A lysine at the end of a glycine-rich loop was the landmark of this site. It belongs to the phosphate-binding P-loop of the target, the tRNA threonylcarbamoyladenosine biosynthesis protein TsaE from a Tissierellia bacterium. The binder was a nanobody, numbered here sequentially rather than by an antibody scheme. All structures and binding effects were model predictions, and experiments might show otherwise.

Target sequence: MEYRSRSLEDTKQLAQAMAKKRPPIILLEGDLGAGKTTFTRFFAESLGITEPVTSPTFSIVKHYPEPVSFVHMDLYRIEDEEELYHIGFDDYLDADHVLIEWPEVAGDLLPENALRLSIRFDGDERVFEWEEADDPGL

Starting nanobody: QVQLQESGGGLVQPGGSLRLSCAASGSLSDNTAVGWYRQVPGKERELVATILGRRYTRFADSARGRFTISRGNAKNTVYLQMNNLKPEDTAVYYCWSVDVDDDEVQTWGQGTQVTVSS

Computed backbone of the complex, before any changes:
Amino acid sequence: MEYRSRSLEDTKQLAQAMAKKRPPIILLEGDLGAGKTTFTRFFAESLGITEPVTSPTFSIVKHYPEPVSFVHMDLYRIEDEEELYHIGFDDYLDADHVLIEWPEVAGDLLPENALRLSIRFDGDERVFEWEEADDPGL
Amino acid sequence: QVQLQESGGGLVQPGGSLRLSCAASGSLSDNTAVGWYRQVPGKERELVATILGRRYTRFADSARGRFTISRGNAKNTVYLQMNNLKPEDTAVYYCWSVDVDDDEVQTWGQGTQVTVSS
Repeated sequence: MEYRSRSLEDTKQLAQAMAKKRPPIILLEGDLGAGKTTFTRFFAESLGITEPVTSPTFSIVKHYPEPVSFVHMDLYRIEDEEELYHIGFDDYLDADHVLIEWPEVAGDLLPENALRLSIRFDGDERVFEWEEADDPGL
Repeated sequence: QVQLQESGGGLVQPGGSLRLSCAASGSLSDNTAVGWYRQVPGKERELVATILGRRYTRFADSARGRFTISRGNAKNTVYLQMNNLKPEDTAVYYCWSVDVDDDEVQTWGQGTQVTVSS
């Protein structure tokens, strides 16, 4: 499935549609600047999170406890699965919703029920891709 | 808003080397990733290399082992050292930056031509 975003409002609409599915885990793939953190901010807003959401590129994990337990991870700086074990990665997966940027290093540690979303540049636009089973509808 | 200016492009023979420079109009914070994209006419822009802070670097497979990326001491200049250049490296090279806290805050340079030809 493919979604073309030409504006922040288009990205917000997708984030809202995905949030309505109440996914326990979202995996965001894409290069730096593709729109992962922007999507994450709109997704968290749709869950009712009012605290400013920024990428935890350096802190690796941020937890937002209200109104739902939301965990935002950024694995950009993680080199292997051993580092994930050290930070207690599995324990964070118990939150109501977990969103992971740069998930590739986690490999087989990722749950099979995760929603995979990839984002790429296309000129000034962004293209979001996901599997048909995860289609949020209109 | 930071502005980016590339320099150092040109014509080089296969196997040669070239150093691209990207000068920012202001100081680049440790939260700013800077990198290089390249574009062959008729194709999408392709990531070449990025640097976050002073040491977190990433490279496209086509560049790994041949290119290096670094920040200058003044924190407002980023360099791409390209070694063992091949004809398929011919492209317009764009400097680019993004705030890792807010990835809608991005800047592109004007581009510099690199031509690898015998």

Each round made one mutation in the parent, meaning the best design up to that point.

Round 1 tried N31L in CDR1, where the asparagine only grazed target F58. Predicted affinity held about level. The leucine settled against F58, but small CDR3 contacts with target T54 and G33 disappeared, perhaps offsetting that gain.

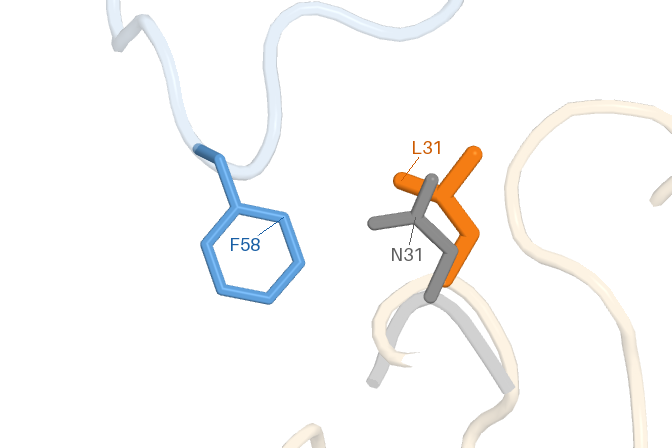
N31L beside target F58, with the old side chain gray, the new one orange and target residues blue. In every panel, a dashed line is a polar contact in that particular model; the text counts only contacts that most of the models share.

Round 2 made V100Y in CDR3, replacing a valine that lay loosely among target L32, T37, S55 and T57. Computed binding went down. The tyrosine pressed on L32 and S55 and hydrogen-bonded to the backbone of target G33, but the nanobody shifted, and binder L52 lost target F58. The ring was probably too bulky for the original arrangement.

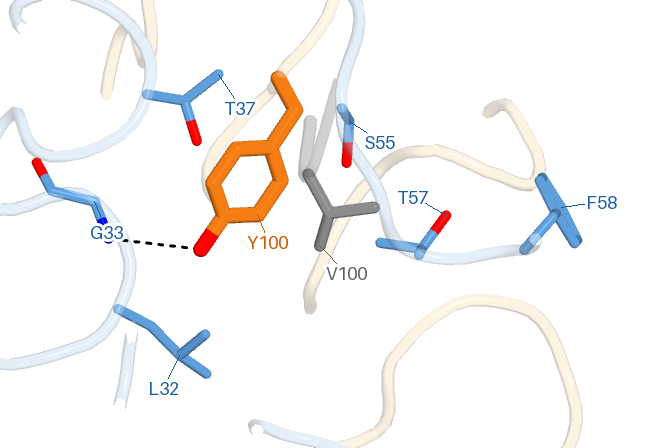
V100Y among target L32, G33, T37, S55, T57 and F58.

In round 3, D103S changed a CDR3 aspartate that hydrogen-bonded to the backbone of target G35, K36, T37 and T38, and to the T38 side chain. Predicted affinity fell. Serine kept only a contact with target G33, and binder D102 lost its salt bridge to target R41. Backbone NH groups at the start of a helix form a natural cradle for an anion, so the carboxylate had probably been standing in for phosphate.

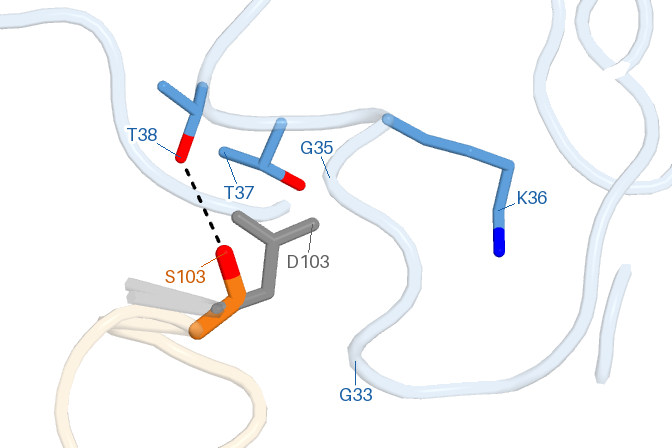
D103S at target G33, G35, K36, T37 and T38.

Next door, round 4 tested E104S. The glutamate rested on target L8 and T38 and hydrogen-bonded to the latter. Computed binding scarcely moved. Serine hardly reached either residue, suggesting that the glutamate's contacts had brought little net benefit.

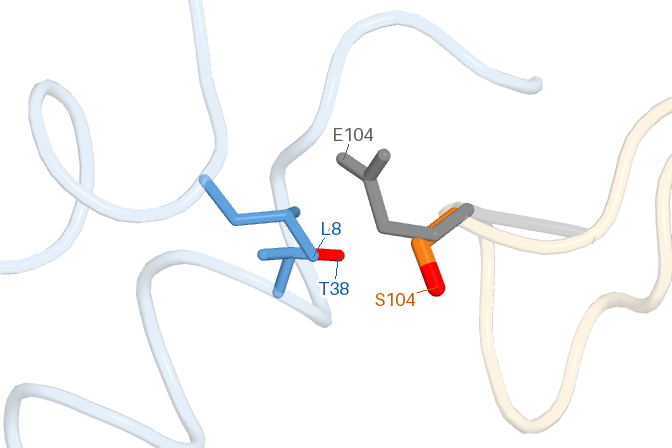
E104S near target L8 and T38.

Round 5 brought W96E to CDR3, where the tryptophan lay against target L32. There was no clear change in predicted affinity. Glutamate merely brushed L32 and G33, and binder R58 and D102 lost polar contacts. However, binder A33 now met L32, and CDR2 gained contacts with target T57 and F58, which may have compensated.

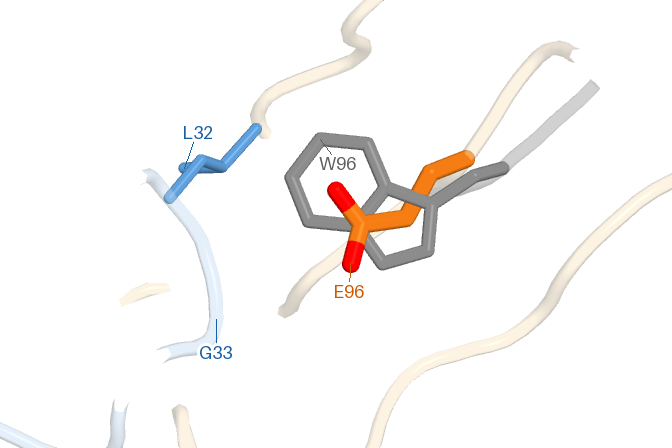
W96E near target L32 and G33.

D103P, in round 6, replaced the aspartate held by the backbone of target G35 through T38. Computed binding went down sharply. No reliable placement of the nanobody emerged, so new contacts could not be read. Proline lacks the charge and also restricts the backbone, which may have distorted CDR3.

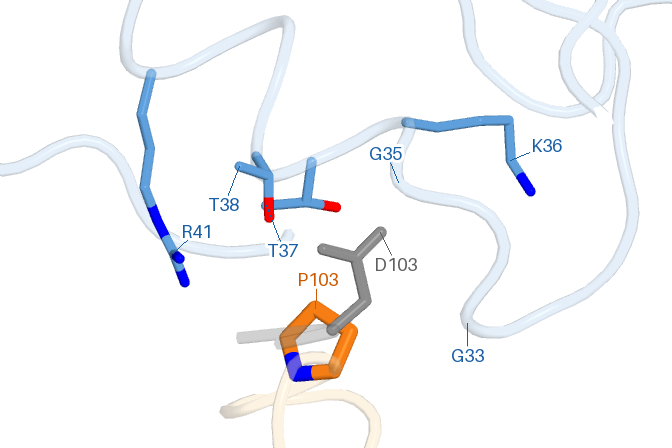
D103P with target G33, G35, K36, T37, T38 and R41.

Round 7 tried W96S, again removing the ring that covered target L32. Predicted affinity stayed about where it was. Serine found no lasting partner, while binder A33 touched L32 and framework Y37 hydrogen-bonded to its backbone. Both replacements thus suggested that neighbors could cover for this tryptophan.

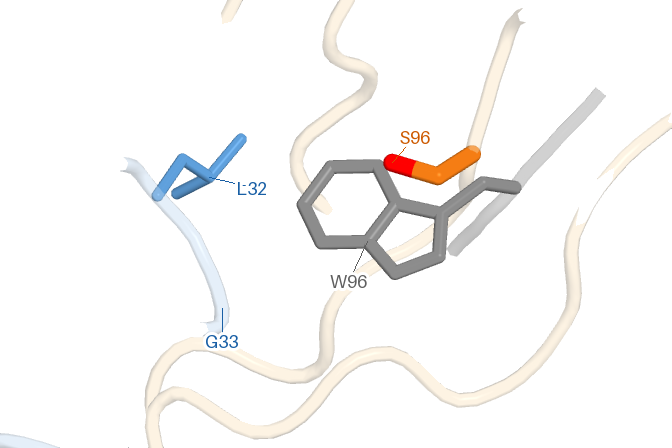
W96S near target L32 and G33.

Round 8 made D103T at the aspartate bonded to the target's P-loop backbone. Predicted affinity dropped. Threonine hydrogen-bonded to target T38, but the backbone bonds were gone, as was the salt bridge from binder D102 to target R41. Here, as with serine, a neutral hydroxyl seemed a poor substitute for a carboxylate. The starting design was still the parent.

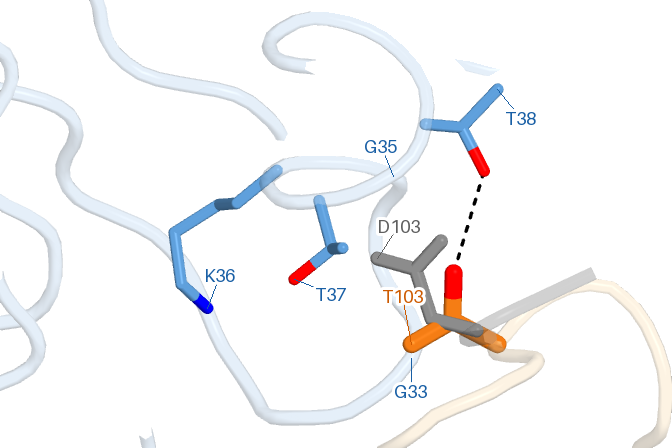
D103T at target G33, G35, K36, T37 and T38.

Round 9 moved to CDR2 with Y56E. The tyrosine leaned on target R77 and hydrogen-bonded to it. Computed binding went up, and this design became the parent. Glutamate stayed against R77 and formed a salt bridge, a plausible advantage beside a positive charge. CDR3 also adjusted: the backbones of binder V100 and D101 bonded to target T37 and R41, respectively, while binder D102 lost its salt bridge. The benefit may therefore not have been wholly local.

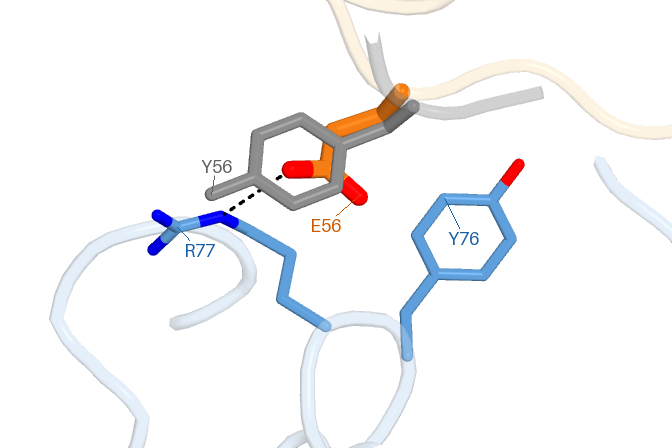
Y56E beside target Y76 and R77.

In round 10, R58H altered a CDR2 arginine that lay along target Y76 and W102 and hydrogen-bonded to the Y76 backbone. Predicted affinity fell below the parent's. Histidine still touched Y76 and formed a hydrogen bond with it, but lost both the backbone bond and W102. It was probably too short to span the same surface.

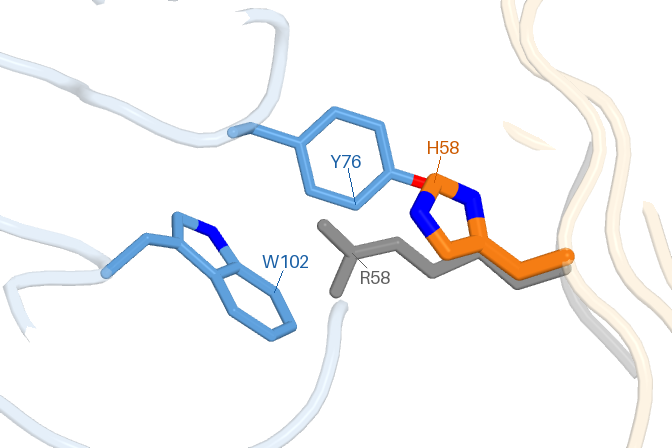
R58H beside target Y76 and W102.

Round 11 tested L52F, at a CDR2 leucine nestled against target F58 and Y76. Computed binding went down. Phenylalanine retained both partners and added target T57, so the contacts did not explain the loss.

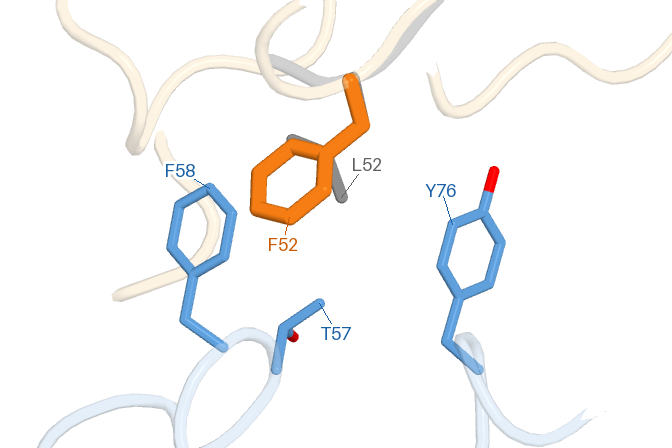
L52F among target T57, F58 and Y76.

Round 12 introduced E104Y. In the current parent, this glutamate contacted target L8, G35 and T38, hydrogen-bonded to T11 and formed a salt bridge with R126. Predicted affinity rose, and the mutation was carried forward with Y56E. Tyrosine lay against target S7, L8, T38 and R126 and hydrogen-bonded to the backbone of S7 and L8, while its own backbone kept the existing bonds to T38 and R126. Since serine had made little difference earlier, the gain likely came from the ring and its far-reaching hydroxyl rather than from removing the charge.

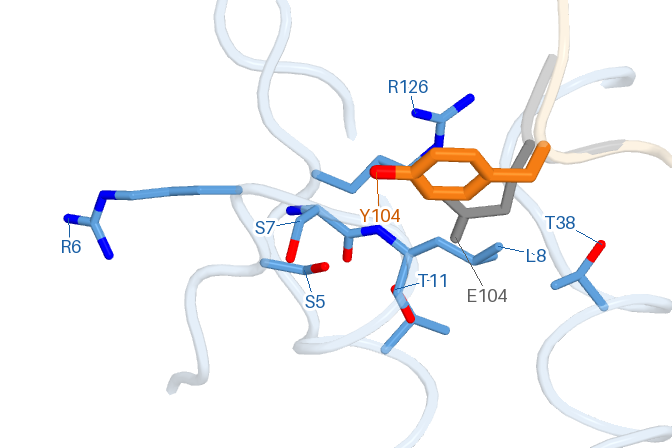
E104Y among target S7, L8, T11, T38 and R126.

Round 13 made V98T in CDR3, where the valine sat on target G33. Computed binding was essentially unchanged, and the parent kept its valine. Threonine, similar in shape, touched both G33 and L32, but its hydroxyl found no hydrogen bond to the target and apparently added little.

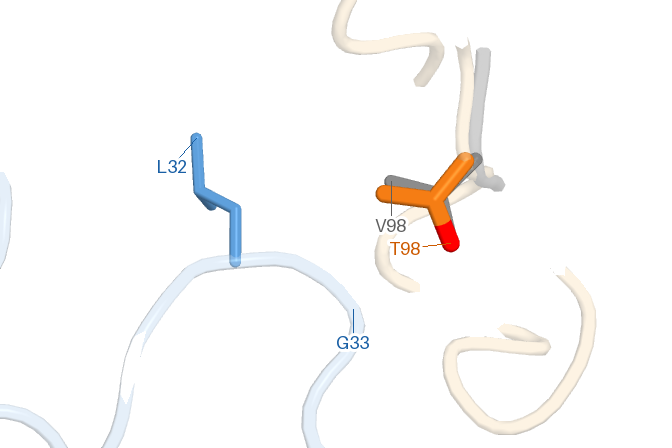
V98T beside target L32 and G33.

With A33F, round 14 changed a CDR1 alanine that only just reached target L32. Computed binding went up, making this the new parent. Phenylalanine contacted both target L32 and Y76, and binder Q106 came to rest on target G33. The ring probably filled a space between two target loops, burying nonpolar surface that a methyl group had left open.

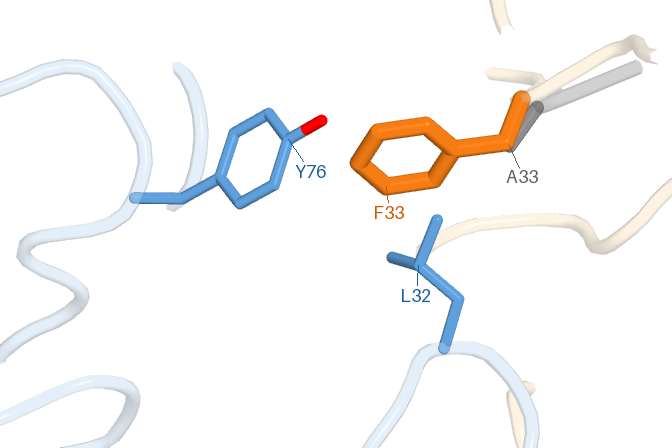
A33F with target L32 and Y76.

Round 15 tried D103L. The aspartate still hydrogen-bonded to the backbone of target G35 through T38, while lying near the like charge of target E101. Predicted affinity fell steeply, and the parent was retained. The variant could not be placed on the target with confidence. Leucine branches much as aspartate does but its side chain accepts no hydrogen bonds, a loss that likely far outweighed any relief of repulsion.

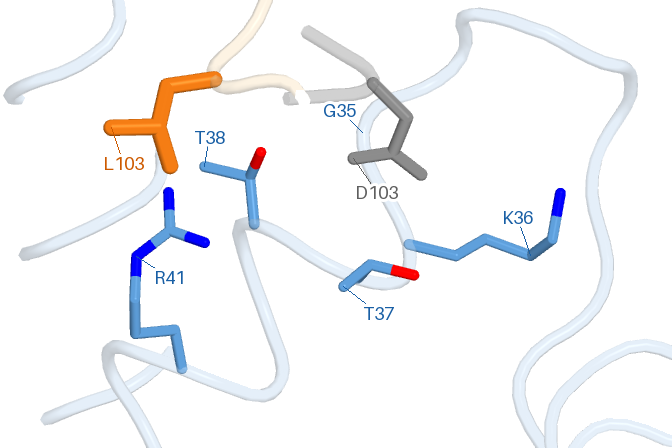
D103L laid onto the parent's pose, with target G35, K36, T37, T38 and R41.

The best design overall was A33F/Y56E/E104Y. Its computed binding stood far above that of the start, and its interface was modelled with confidence.

Final nanobody: QVQLQESGGGLVQPGGSLRLSCAASGSLSDNTFVGWYRQVPGKERELVATILGRRETRFADSARGRFTISRGNAKNTVYLQMNNLKPEDTAVYYCWSVDVDDDYVQTWGQGTQVTVSS

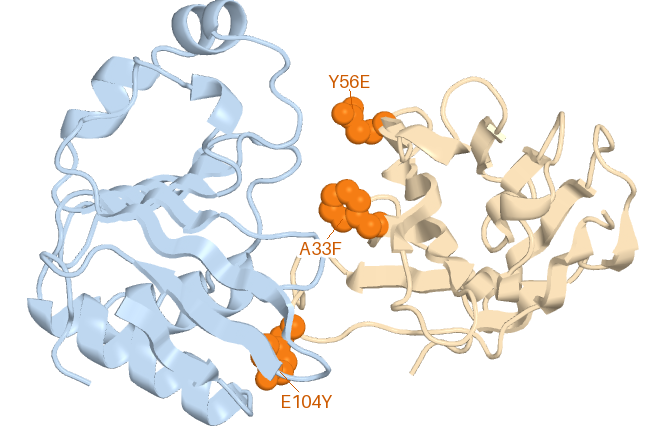
The final complex, with the target pale blue, the binder pale orange and the A33F/Y56E/E104Y side chains as orange spheres.

Above all, the predictions favored an aspartate at binder position 103, seated against the backbone of target G35 through T38. Around that anchor they favored a tyrosine at 104 reaching target S7 and L8, and a phenylalanine at 33 bridging target L32 and Y76. In CDR2 they preferred a long arginine at 58 along target Y76, a leucine at 52 against target F58, and a glutamate at 56 beside target R77, although the final model showed that last pair touching without a salt bridge.

Binder positions 31, 96 and 98 tolerated the replacements tried, with no clear gain. The changes to avoid, by these predictions, were neutral residues at 103, especially proline or leucine, the shorter histidine at 58, and the larger rings tried at 52 and 100. Aromatic side chains raised predicted affinity only where the target appeared to have room for them.